# Fitting a nanobody to a nicotinate-nucleotide adenylyltransferase

The surface this nanobody covers is made of a few β-strand residues together with the loops and helices around them. It belongs to a probable nicotinate-nucleotide adenylyltransferase from Pseudomonadota. Every structure and every change in binding described here comes from computation, with nothing measured.

Target sequence: MQTIGLLGGTFNPIHFGHLRMAQELADSLSLSAVKFIPSANPPHKPPPQVSSEHRSAMVQLAITGNSQFQFDGRELSRAGASYTVETLESLRDEFGDSASLILIMGSDAFTKLNTWHRWQELIQLCHIALVQRPASTNKESLTKELETFLHNHYTEHVEDLHESSAGLITMQAITPLEISSTAIRQALQLKHSARYLMPENVLDYIAAKQLFSAVSA

Starting nanobody: QVQLVESGGGLVQAGGSLRLSCAASGAITRDFEMTWFRQAPGKEREFVAAVAWGGPETTYLPSVKGRFTISRDNAKNTVYLQMSSLKPEDTAVYYCGGGEDDYVGEGEGALYWGQGTQVTVSS

In silico complex, binder last:
Amino acid sequence: MQTIGLLGGTFNPIHFGHLRMAQELADSLSLSAVKFIPSANPPHKPPPQVSSEHRSAMVQLAITGNSQFQFDGRELSRAGASYTVETLESLRDEFGDSASLILIMGSDAFTKLNTWHRWQELIQLCHIALVQRPASTNKESLTKELETFLHNHYTEHVEDLHESSAGLITMQAITPLEISSTAIRQALQLKHSARYLMPENVLDYIAAKQLFSAVSA
Amino acid sequence: QVQLVESGGGLVQAGGSLRLSCAASGAITRDFEMTWFRQAPGKEREFVAAVAWGGPETTYLPSVKGRFTISRDNAKNTVYLQMSSLKPEDTAVYYCGGGEDDYVGEGEGALYWGQGTQVTVSS
């Protein structure tokens, strides 16, 4: 069946860390596509200073030329906080049981999964691909609840993700790149270059719109 | 594990000033952003101010912009909220929250919270 990776994020801005991870997962999981889903109102963060329109434009520029990568703006038209379960419900309504949906999630974020809004429903709507972030060097402990949850859904066989629409958890290694949106914003505030950290067309967009400059603070 | 501890709250008259502190301990990365929130009785927690750990970027709730200033001391792993021209509507428990920059499917995040510090502004 069609197998779609789901990469949510604020993308403030998008960079090669995001793009390389998405491509490596597309390769290792044999994904048909990866959807980049910008968050409008992340419930765990302050509102981004750069508008969702600008962040969306940068995502669309960054994925230009890769037919596996898709932009999905569904969270941007939704009022209220950006809850993952609502995004997944909307995607499942669109695809029914005809697609395998794979939520891409950092292993650090997984350690707090049982604090997410309606977290127990997520696995019924998608598979989960856990990735280890480059900045995380220590294995964090899971609660007993999450250990049991992981054990009950875990598979070592990537092919299983293609044979059902939802319900499984797999672990994937990615190449660690030390690129972050925070470091990029800091560099731009100092009038340093973000060249070679993101696609040239995104860098050009940032310059043309004067995003992340010291005067915008 | 990151631990956040707030201090500096108290009772103050309208028009007065307070300085809140949030000390962070544990494994802090350069992507860790620290945020002040507040919660009045019977209301939802609302964003107040944020500063990026490694840079000068700051963000403010519009109703406090110009009255509140957020800053950081990286040597002490501490973020400050200088509050001036305080009003009775600023009365709330102030929480320090922190989380890493959105890198991979953070969804609703790995958010750390302090225990909160009470600020009461009398008329």
């Amino acid at each position: 069946m069609q197998t779609i990776g789901l990469l949510g994020g604020t993308f403030n801005p998008i960079h090669f860390g995001h793009l390389r991870m998405a491509q490596e997962l597309a390769d290792s999981l044999s994904l048909s596509a990866v959807k980049f889903i910008p968050s409008a109102n992340p419930p765990h963060k302050p509102p981004p200073q750069v508008s969702s329109e600008h962040r969306s434009a940068m995502v669309q520029l960054a994925i230009t030329g890769n037919s596996q990568f898709q932009f999905d703006g569904r969270e941007l038209s939704r009022a209220g906080a950006s809850y993952t379960v609502e995004t997944l419900e909307s995607l499942r309504d669109e695809f029914g049981d005809s697609a395998s949906l794979i939520l891409i999630m950092g292993s650090d974020a997984f350690t707090k999964l049982n604090t997410w809004h309606r977290w127990q429903e997520l696995i019924q709507l998608c598979h989960i691909a856990l990735v280890q972030r480059p900045a995380s060097t220590n294995k964090e402990s899971l609660t007993k609840e999450l250990e049991t949850f992981l054990h009950n859904h875990y598979t070592e066989h990537v092919e299983d993700l293609h044979e059902s629409s939802a319900g499984l958890i797999t672990m994937q290694a990615i190449t660690p790149l030390e690129i972050s949106s925070t470091a990029i914003r800091q560099a731009l505030q100092l009038k340093h270059s973000a060249r070679y950290l993101m696609p040239e067309n995104v860098l050009d967009y940032i310059a043309a719109k004067q995003l992340f400059s010291a005067v915008s603070a | 594990q990151v631990q956040l501890v707030e201090s500096g709250g108290g009772l103050v008259q309208a028009g007065g000033s307070l300085r809140l502190s949030c000390a962070a301990s544990g494994a802090i990365t350069r992507d860790f952003e620290m945020t002040w929130f507040r919660q009045a009785p019977g209301k939802e927690r609302e964003f107040v101010a944020a500063v990026a750990w490694g840079g000068p970027e700051t963000t403010y709730l519009p109703s406090v912009k110009g009255r509140f200033t957020i800053s950081r001391d990286n040597a002490k792993n501490t973020v400050y909220l200088q509050m001036s021209s305080l009003k009775p509507e600023d009365t709330a428990v102030y929480y320090c929250g922190g989380g890493e920059d959105d890198y991979v499917g953070e969804g609703e995040g790995a958010l750390y919270w302090g225990q909160g510090t009470q600020v009461t502004v009398s008329s």

Numbering runs sequentially along each chain and follows no antibody scheme. All mutations are in the nanobody, and each mutant is made from, and compared with, the parent sequence, meaning the best design so far.

## Tyr103 to Asp and Glu106 to Ala

Both positions lie in CDR3. The starting nanobody cannot be placed reliably on the target, so the old residues have no contacts to describe. The pair gives a far better predicted binder and becomes the parent sequence.

Asp103 settles against target Gly9, Thr10 and His44, hydrogen-bonds to the backbone and side chain of Thr10, and forms a salt bridge with Lys45. Ala106 just grazes target Ala109, Trp116 and Arg133. A carboxylate suits those donors, but a smaller, uncharged residue at 106 may matter as much.

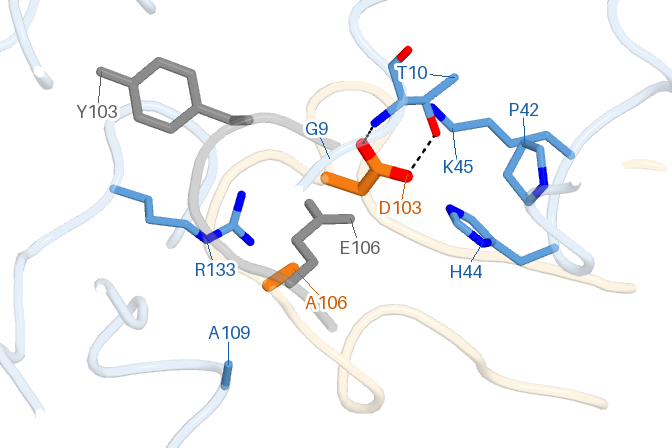
Tyr103 to Asp and Glu106 to Ala, with old side chains gray, new ones orange, and target residues including Thr10, Lys45 and Ala109 blue. Each close-up shows one of several predicted models, with close polar atoms joined by dashes; the description keeps to bonds found in a majority of the models.

## Arg30 to Ser and Ala106 to Asp

Arg30 in CDR1 brushes target Glu178, and Ala106 has only the light contacts just described. In the model, these mutations seem unfavorable to binding.

Ser30 grazes target Gln186, and Asp106 pairs with target Lys45. The nanobody shifts, however, and its Asp101 and Asp102 lose hydrogen bonds to target Lys45 and His18. An acid at 106 may compete for the lysine, though its effect is not isolated.

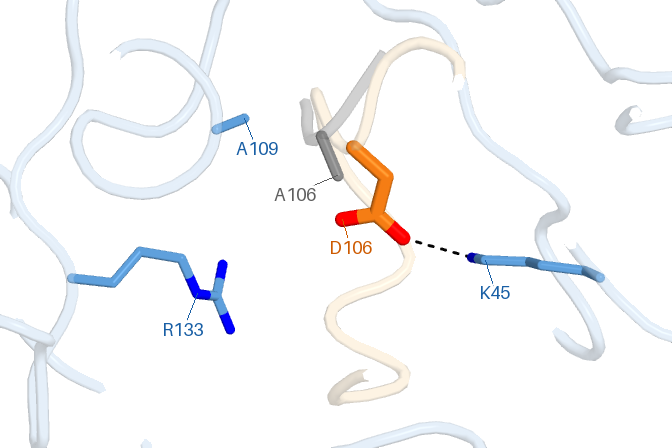
Ala106 to Asp, with target Lys45, Ala109 and Arg133.

## Gly105 to Arg

Gly105 in CDR3 makes backbone-to-backbone hydrogen bonds with the target's strand residues Gly8 and Gly106. Arginine here is predicted to be detrimental to binding.

It keeps the Gly8 bond, forms a salt bridge with target Glu75 and lies against Thr84 and Trp116. But the Gly106 bond goes, the pose moves, and binder Asp103 loses its hold on the target backbone. Making room for the side chain probably costs more than the new contacts return.

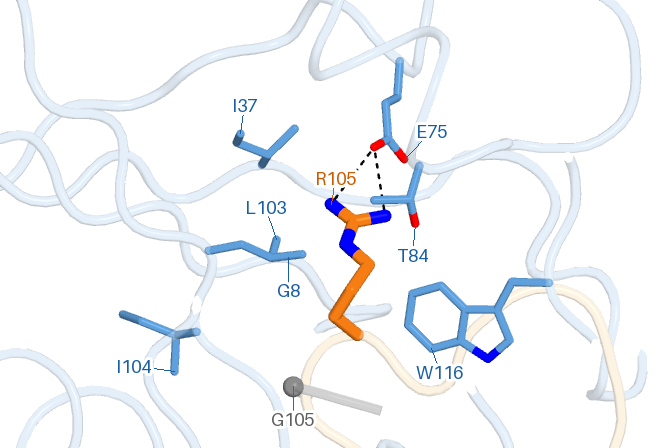
Gly105 to Arg, with target Gly8, Glu75, Thr84 and Trp116.

## Gly98 to Asp and Asp102 to Gln

In CDR3, Gly98 skims target His44, while Asp102 hydrogen-bonds to target His18 and, through its backbone, to Arg133. The prediction is a far worse binder.

This mutant has no dependable pose to inspect. Crowding at 98 and loss of the carboxylate at 102 are both plausible causes.

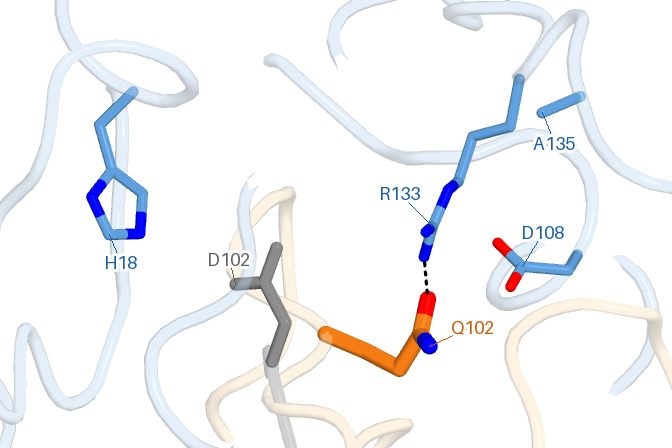
Asp102 to Gln, with target His18, Asp108 and Arg133.

## Thr29 to Ser and Leu111 to Phe

Thr29 in CDR1 lightly meets target Ala135 and Thr137, and Leu111 in CDR3 rests on target Pro43 and His44. Placed in the parent sequence, the pair seems unfavorable to modelled binding.

Ser29 finds no lasting partner, and Phe111 keeps only His44. The pose shifts, drawing binder Val104 off target Leu7 and Phe11. The ring may fit less well than leucine, but either mutation could be responsible.

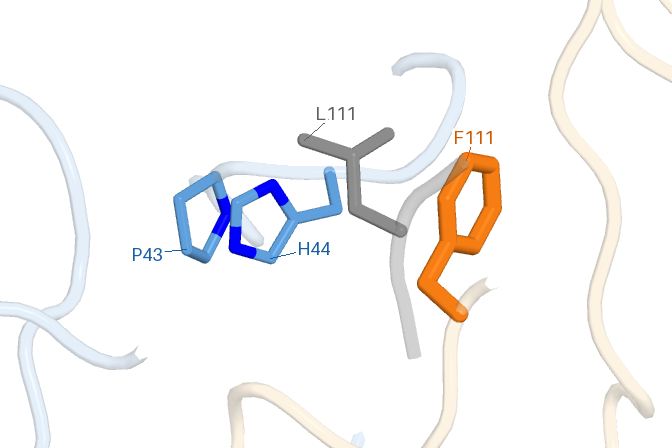
Leu111 to Phe, with target Pro43 and His44.

## Gly105 to Met

This mutant gives a flexible, uncharged side chain to the glycine bonded to target Gly8 and Gly106. It is expected to be severely detrimental to binding.

No reliable pose remains. Since arginine and methionine both lose, the likely problem is bulk where the two backbones approach closely.

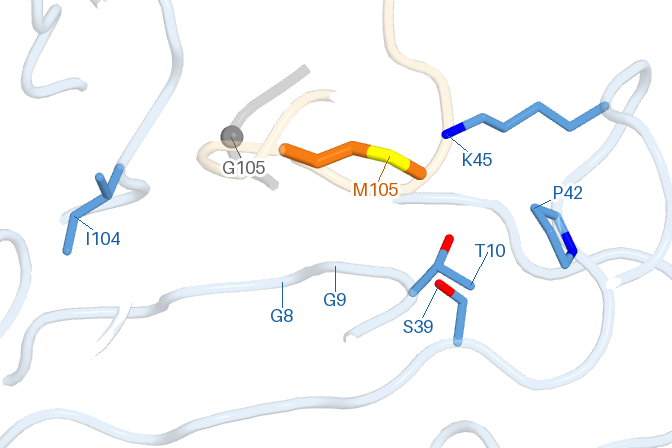
Gly105 to Met, with target Gly8, Gly9, Thr10 and Ile104.

## Glu33 to Ile and Ala52 to Val

Glu33 in CDR1 only grazes target Arg185, and Ala52 in CDR2 has no consistent contact. The computed result is a better binder, and both mutations are carried forward.

Ile33 lies against target Pro46, and Val52 just reaches target Thr182 and Gln186. Binder Thr59 also meets Pro46 as Thr35 eases off it, and binder Glu57 gains a salt bridge to Arg185. A nonpolar partner should suit the proline ring, although the credit belongs to the pair.

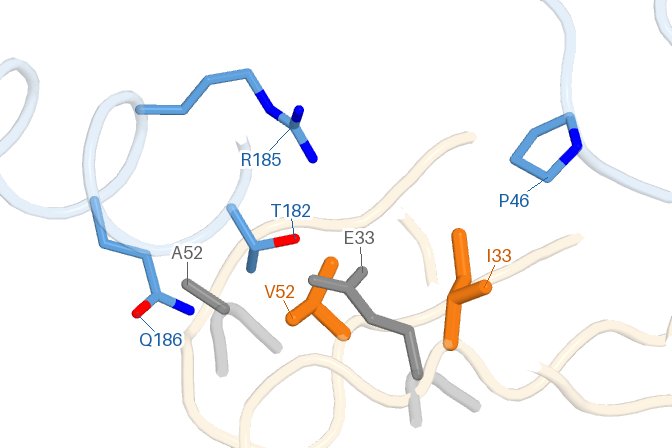
Glu33 to Ile and Ala52 to Val, with target Pro46, Thr182, Arg185 and Gln186.

## Asp103 to Asn and Glu108 to Arg

Asp103 holds target Thr10 and Lys45. Glu108, also in CDR3, lies against target Tyr83 and Trp116 and hydrogen-bonds to Thr84 and the His117 backbone. Together the mutations appear unfavorable to predicted binding.

Asn103 retains only glancing contacts. Arg108 turns to target Pro43, Ser82 and Glu75, and binder Gly105 loses its bond to target Gly8. The new salt bridge with Glu75 apparently cannot replace what the two carboxylates provide.

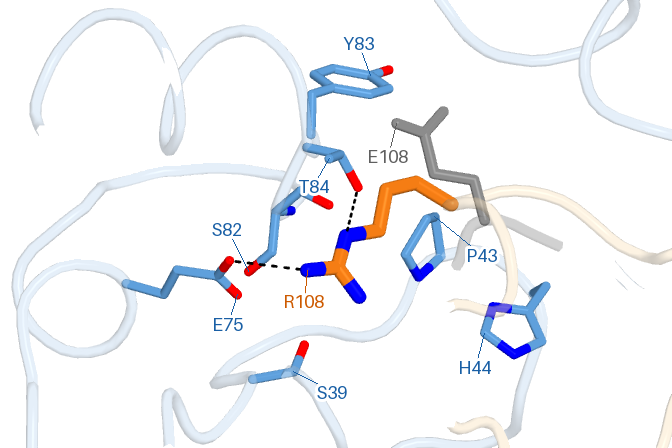
Glu108 to Arg, with target Pro43, Glu75, Ser82, Tyr83 and Thr84.

## Tyr112 to His

Tyr112, at the end of CDR3, hydrogen-bonds to target Asn138 and Glu140. Histidine is predicted to be about neutral for binding, and the parent sequence stays.

His112 loses both bonds and merely brushes target Lys112. Those bonds probably contribute little, as is common when water can substitute for them.

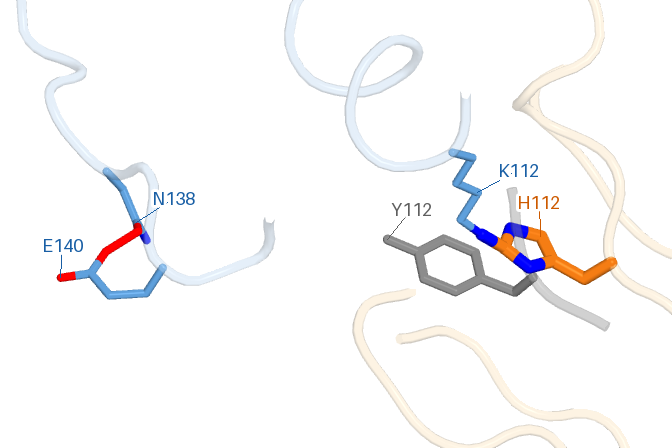
Tyr112 to His, with target Lys112, Asn138 and Glu140.

## Thr35 to Trp

Thr35 in CDR1 makes slight contact with target Lys45 and Pro46. Tryptophan gives a better predicted binder and joins the parent sequence.

The indole sits against Pro46, taking over from binder Ile33 and Thr59. In CDR3, the Gly109 backbone gains a hydrogen bond to target Trp116, and Ala110 and Leu111 meet target Lys112 and Lys45, respectively, although Asp101 loses its bond to Lys45. Aromatic faces suit proline rings, so the gain may reflect both that pairing and the resettled loop.

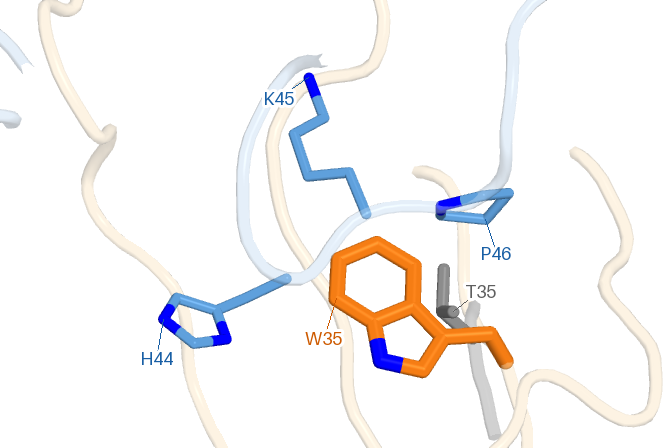
Thr35 to Trp, with target His44, Lys45 and Pro46.

## Trp35 to Thr and Leu111 to Pro

Trp35 covers target Pro46, and Leu111 now spans target His44 and Lys45. In the model, this combination seems unfavorable to binding.

Thr35 hardly reaches the target loop, Pro111 keeps only His44, and the recent contacts of binder Gly109 and Ala110 disappear. Binder Ile33 returns to Pro46, apparently without compensating. Undoing the tryptophan plausibly explains part of the loss.

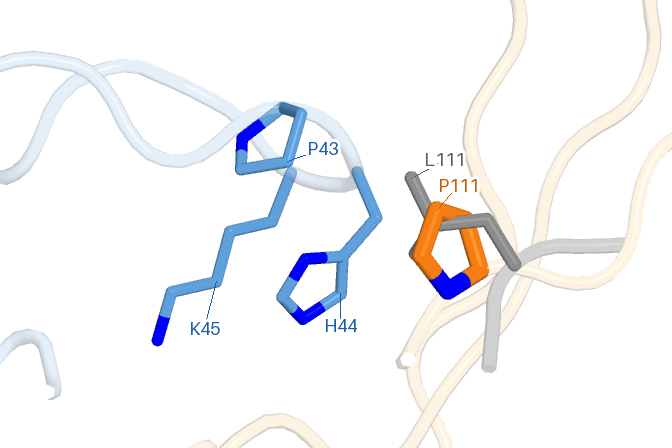
Leu111 to Pro, with target Pro43, His44 and Lys45.

## Ala110 to Phe and Leu111 to Pro

Ala110 leans on target Lys112, and its neighbor Leu111 on target His44 and Lys45. The pair is expected to be roughly neutral for binding and is not kept.

Phe110 spreads across target Asp108, Ala109 and Lys112, while Pro111 scarcely meets His44. Broader contact on the helix may offset weaker contact on the loop.

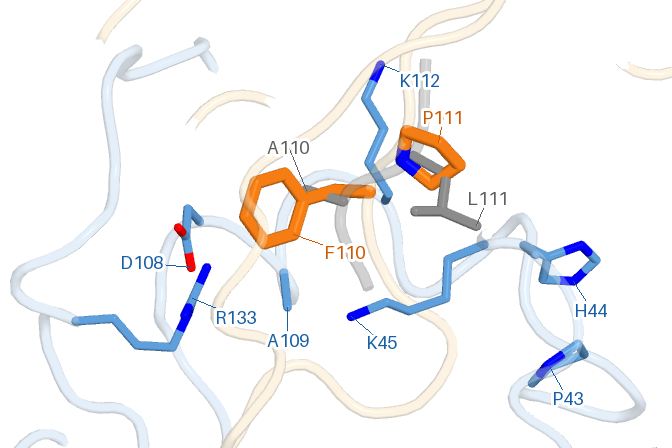
Ala110 to Phe and Leu111 to Pro, with target His44, Lys45, Asp108, Ala109 and Lys112.

## Val104 to Gly and Leu111 to Pro

Val104 in CDR3 nestles against target Leu7 and His18, while Leu111 lies along target His44 and Lys45. Changing both gives a worse computed binder.

Gly104 only skims its surroundings, and Pro111 has no hold on Lys45. New polar contacts from binder Asp102 and Asp103 do not rescue the mutant. Removing valine probably leaves hydrophobic space unfilled, though proline may share the blame.

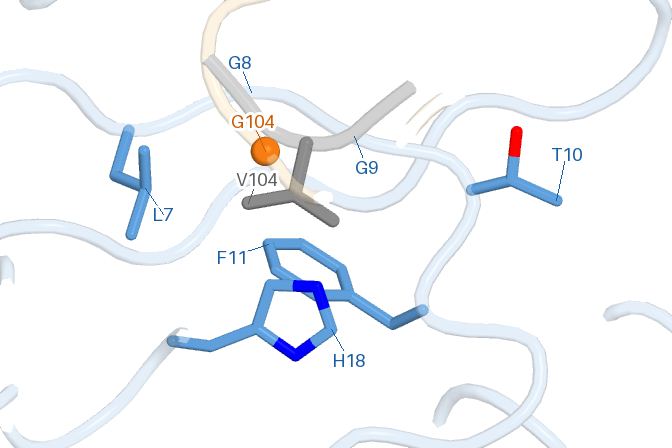
Val104 to Gly, with target Leu7, Gly8, Phe11 and His18.

## Asp103 to Met and Tyr112 to Leu

In this parent sequence, Asp103 only brushes target Phe11 and Lys45, and Tyr112 rests on target Lys112. The mutations seem unfavorable to predicted binding.

Met103 reaches target Ala109, while Leu112 largely lets go of Lys112. The charge at 103 may help even without a close salt bridge, but these contacts do not settle the cause.

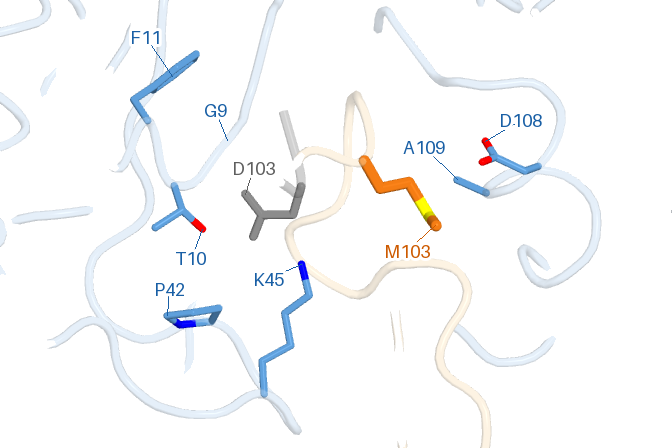
Asp103 to Met, with target Phe11, Lys45 and Ala109.

## Glu100 to Ile and Gly105 to Lys

Glu100 in CDR3 grazes target Asp108, and Gly105 still bonds to target Gly8 and Gly106. The pair is predicted to be detrimental to binding.

Ile100 has no stable contact, and Lys105 loses both backbone bonds. Although not isolated here, lysine fits the earlier suggestion that this position lacks room for a long side chain.

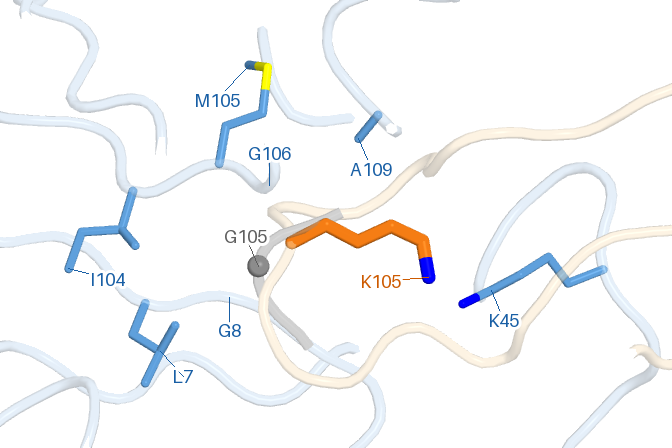
Gly105 to Lys, with target Gly8, Ile104 and Gly106.

## Leu111 to Pro

Here the leucine lying on target His44 and Lys45 is changed alone. The prediction is a worse binder.

Pro111 keeps only His44, and binder Gly109 and Ala110 lose their contacts with target Trp116 and Lys112, though a few others form. Proline's short reach and constrained backbone probably disturb this stretch. By implication, Phe110 offsets a real cost in the earlier neutral pair.

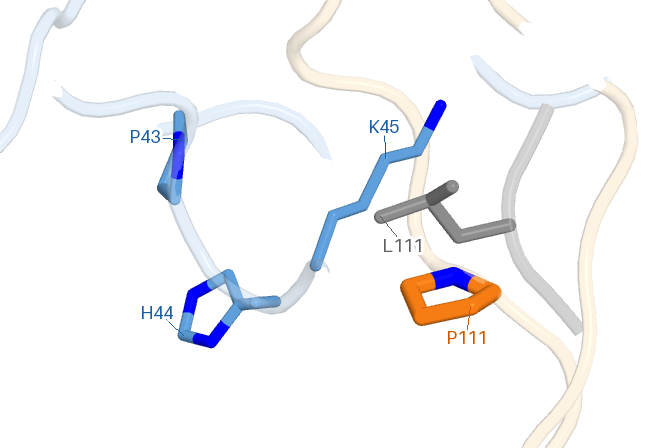
Leu111 to Pro, beside target Pro43, His44 and Lys45.

## Gly54 to Ser and Asp101 to His

Gly54 in CDR2 lightly touches target Gln186. Asp101 in CDR3 hydrogen-bonds to target Thr182 and forms a salt bridge with Arg185. As modelled, the mutations seem unfavorable to binding.

Ser54 gains a hydrogen bond to Gln186. His101 lies against both old partners and hydrogen-bonds to Arg185, but the salt bridge is gone. Losing that charge pair is a plausible cause.

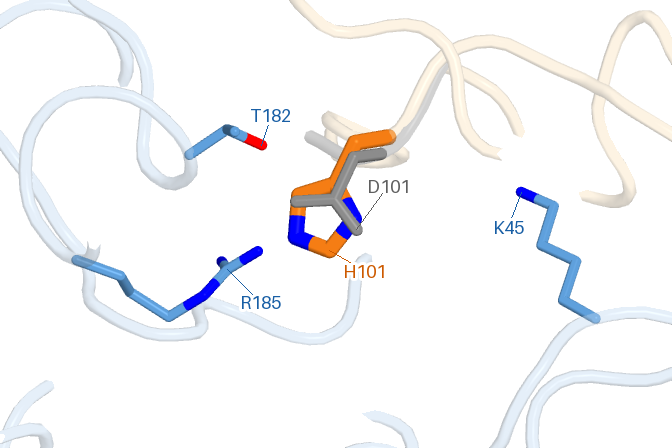
Asp101 to His, with target Lys45, Thr182 and Arg185.

## Asp101 to Gly and Asp103 to Ser

Asp101 engages target Thr182 and Arg185, while Asp103 sits loosely by target Phe11 and Lys45. Replacing both is expected to be detrimental to binding.

Gly101 only grazes Thr182, and Ser103 has no persistent contact. The result again suggests that this site prefers acidic partners near its lysine and arginine.

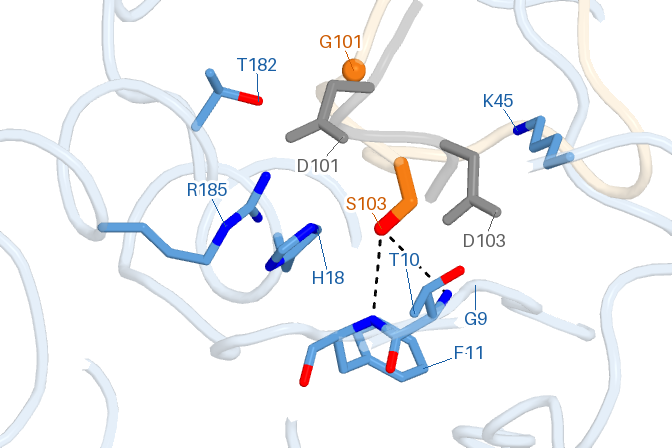
Asp101 to Gly and Asp103 to Ser, with target Phe11, Lys45, Thr182 and Arg185.

## The resulting nanobody

The best design carries Glu33 to Ile, Thr35 to Trp, Ala52 to Val, Tyr103 to Asp and Glu106 to Ala. It is predicted to bind far better than the start, with moderate confidence in the modelled interface.

Final sequence: QVQLVESGGGLVQAGGSLRLSCAASGAITRDFIMWWFRQAPGKEREFVAAVVWGGPETTYLPSVKGRFTISRDNAKNTVYLQMSSLKPEDTAVYYCGGGEDDDVGAGEGALYWGQGTQVTVSS

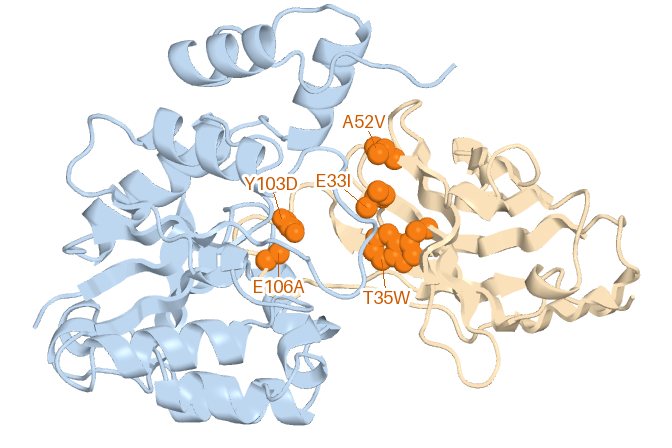
The whole final complex, with the target pale blue, the nanobody pale orange and side chains that differ from the start as orange spheres.

## What this target wants from a binder

The predictions favor a CDR3 that comes close to the target's strands. Binder Gly105 bonds to the backbone of target Gly8 and Gly106, flanked by a hydrophobic Val104 against target Leu7 and His18 and by a small, neutral Ala106.

Around that segment they favor acids: binder Asp101 and Glu57 at target Arg185, Asp102 at target His15 and His18, Asp103 near target Lys45, and Glu108 at the backbone of target Thr84 and His117. Support for these acids, and for positions 104 and 106, comes from contacts and paired mutations, so their individual worth is less certain.

On the target loop from His44 to Pro47, the predictions favor aromatic and aliphatic cover, notably binder Trp35 and Leu111, backed by framework Phe37, Phe47 and Trp113. Binder position 112 tolerates histidine, and 110 appears to have room for a ring.

They disfavor long side chains at 105, proline in place of Leu111 on its own, and stripping the acids from 101 to 103 or from 108. A new salt bridge is no assurance of better predicted binding when it comes at the expense of the loop's existing hydrogen bonds.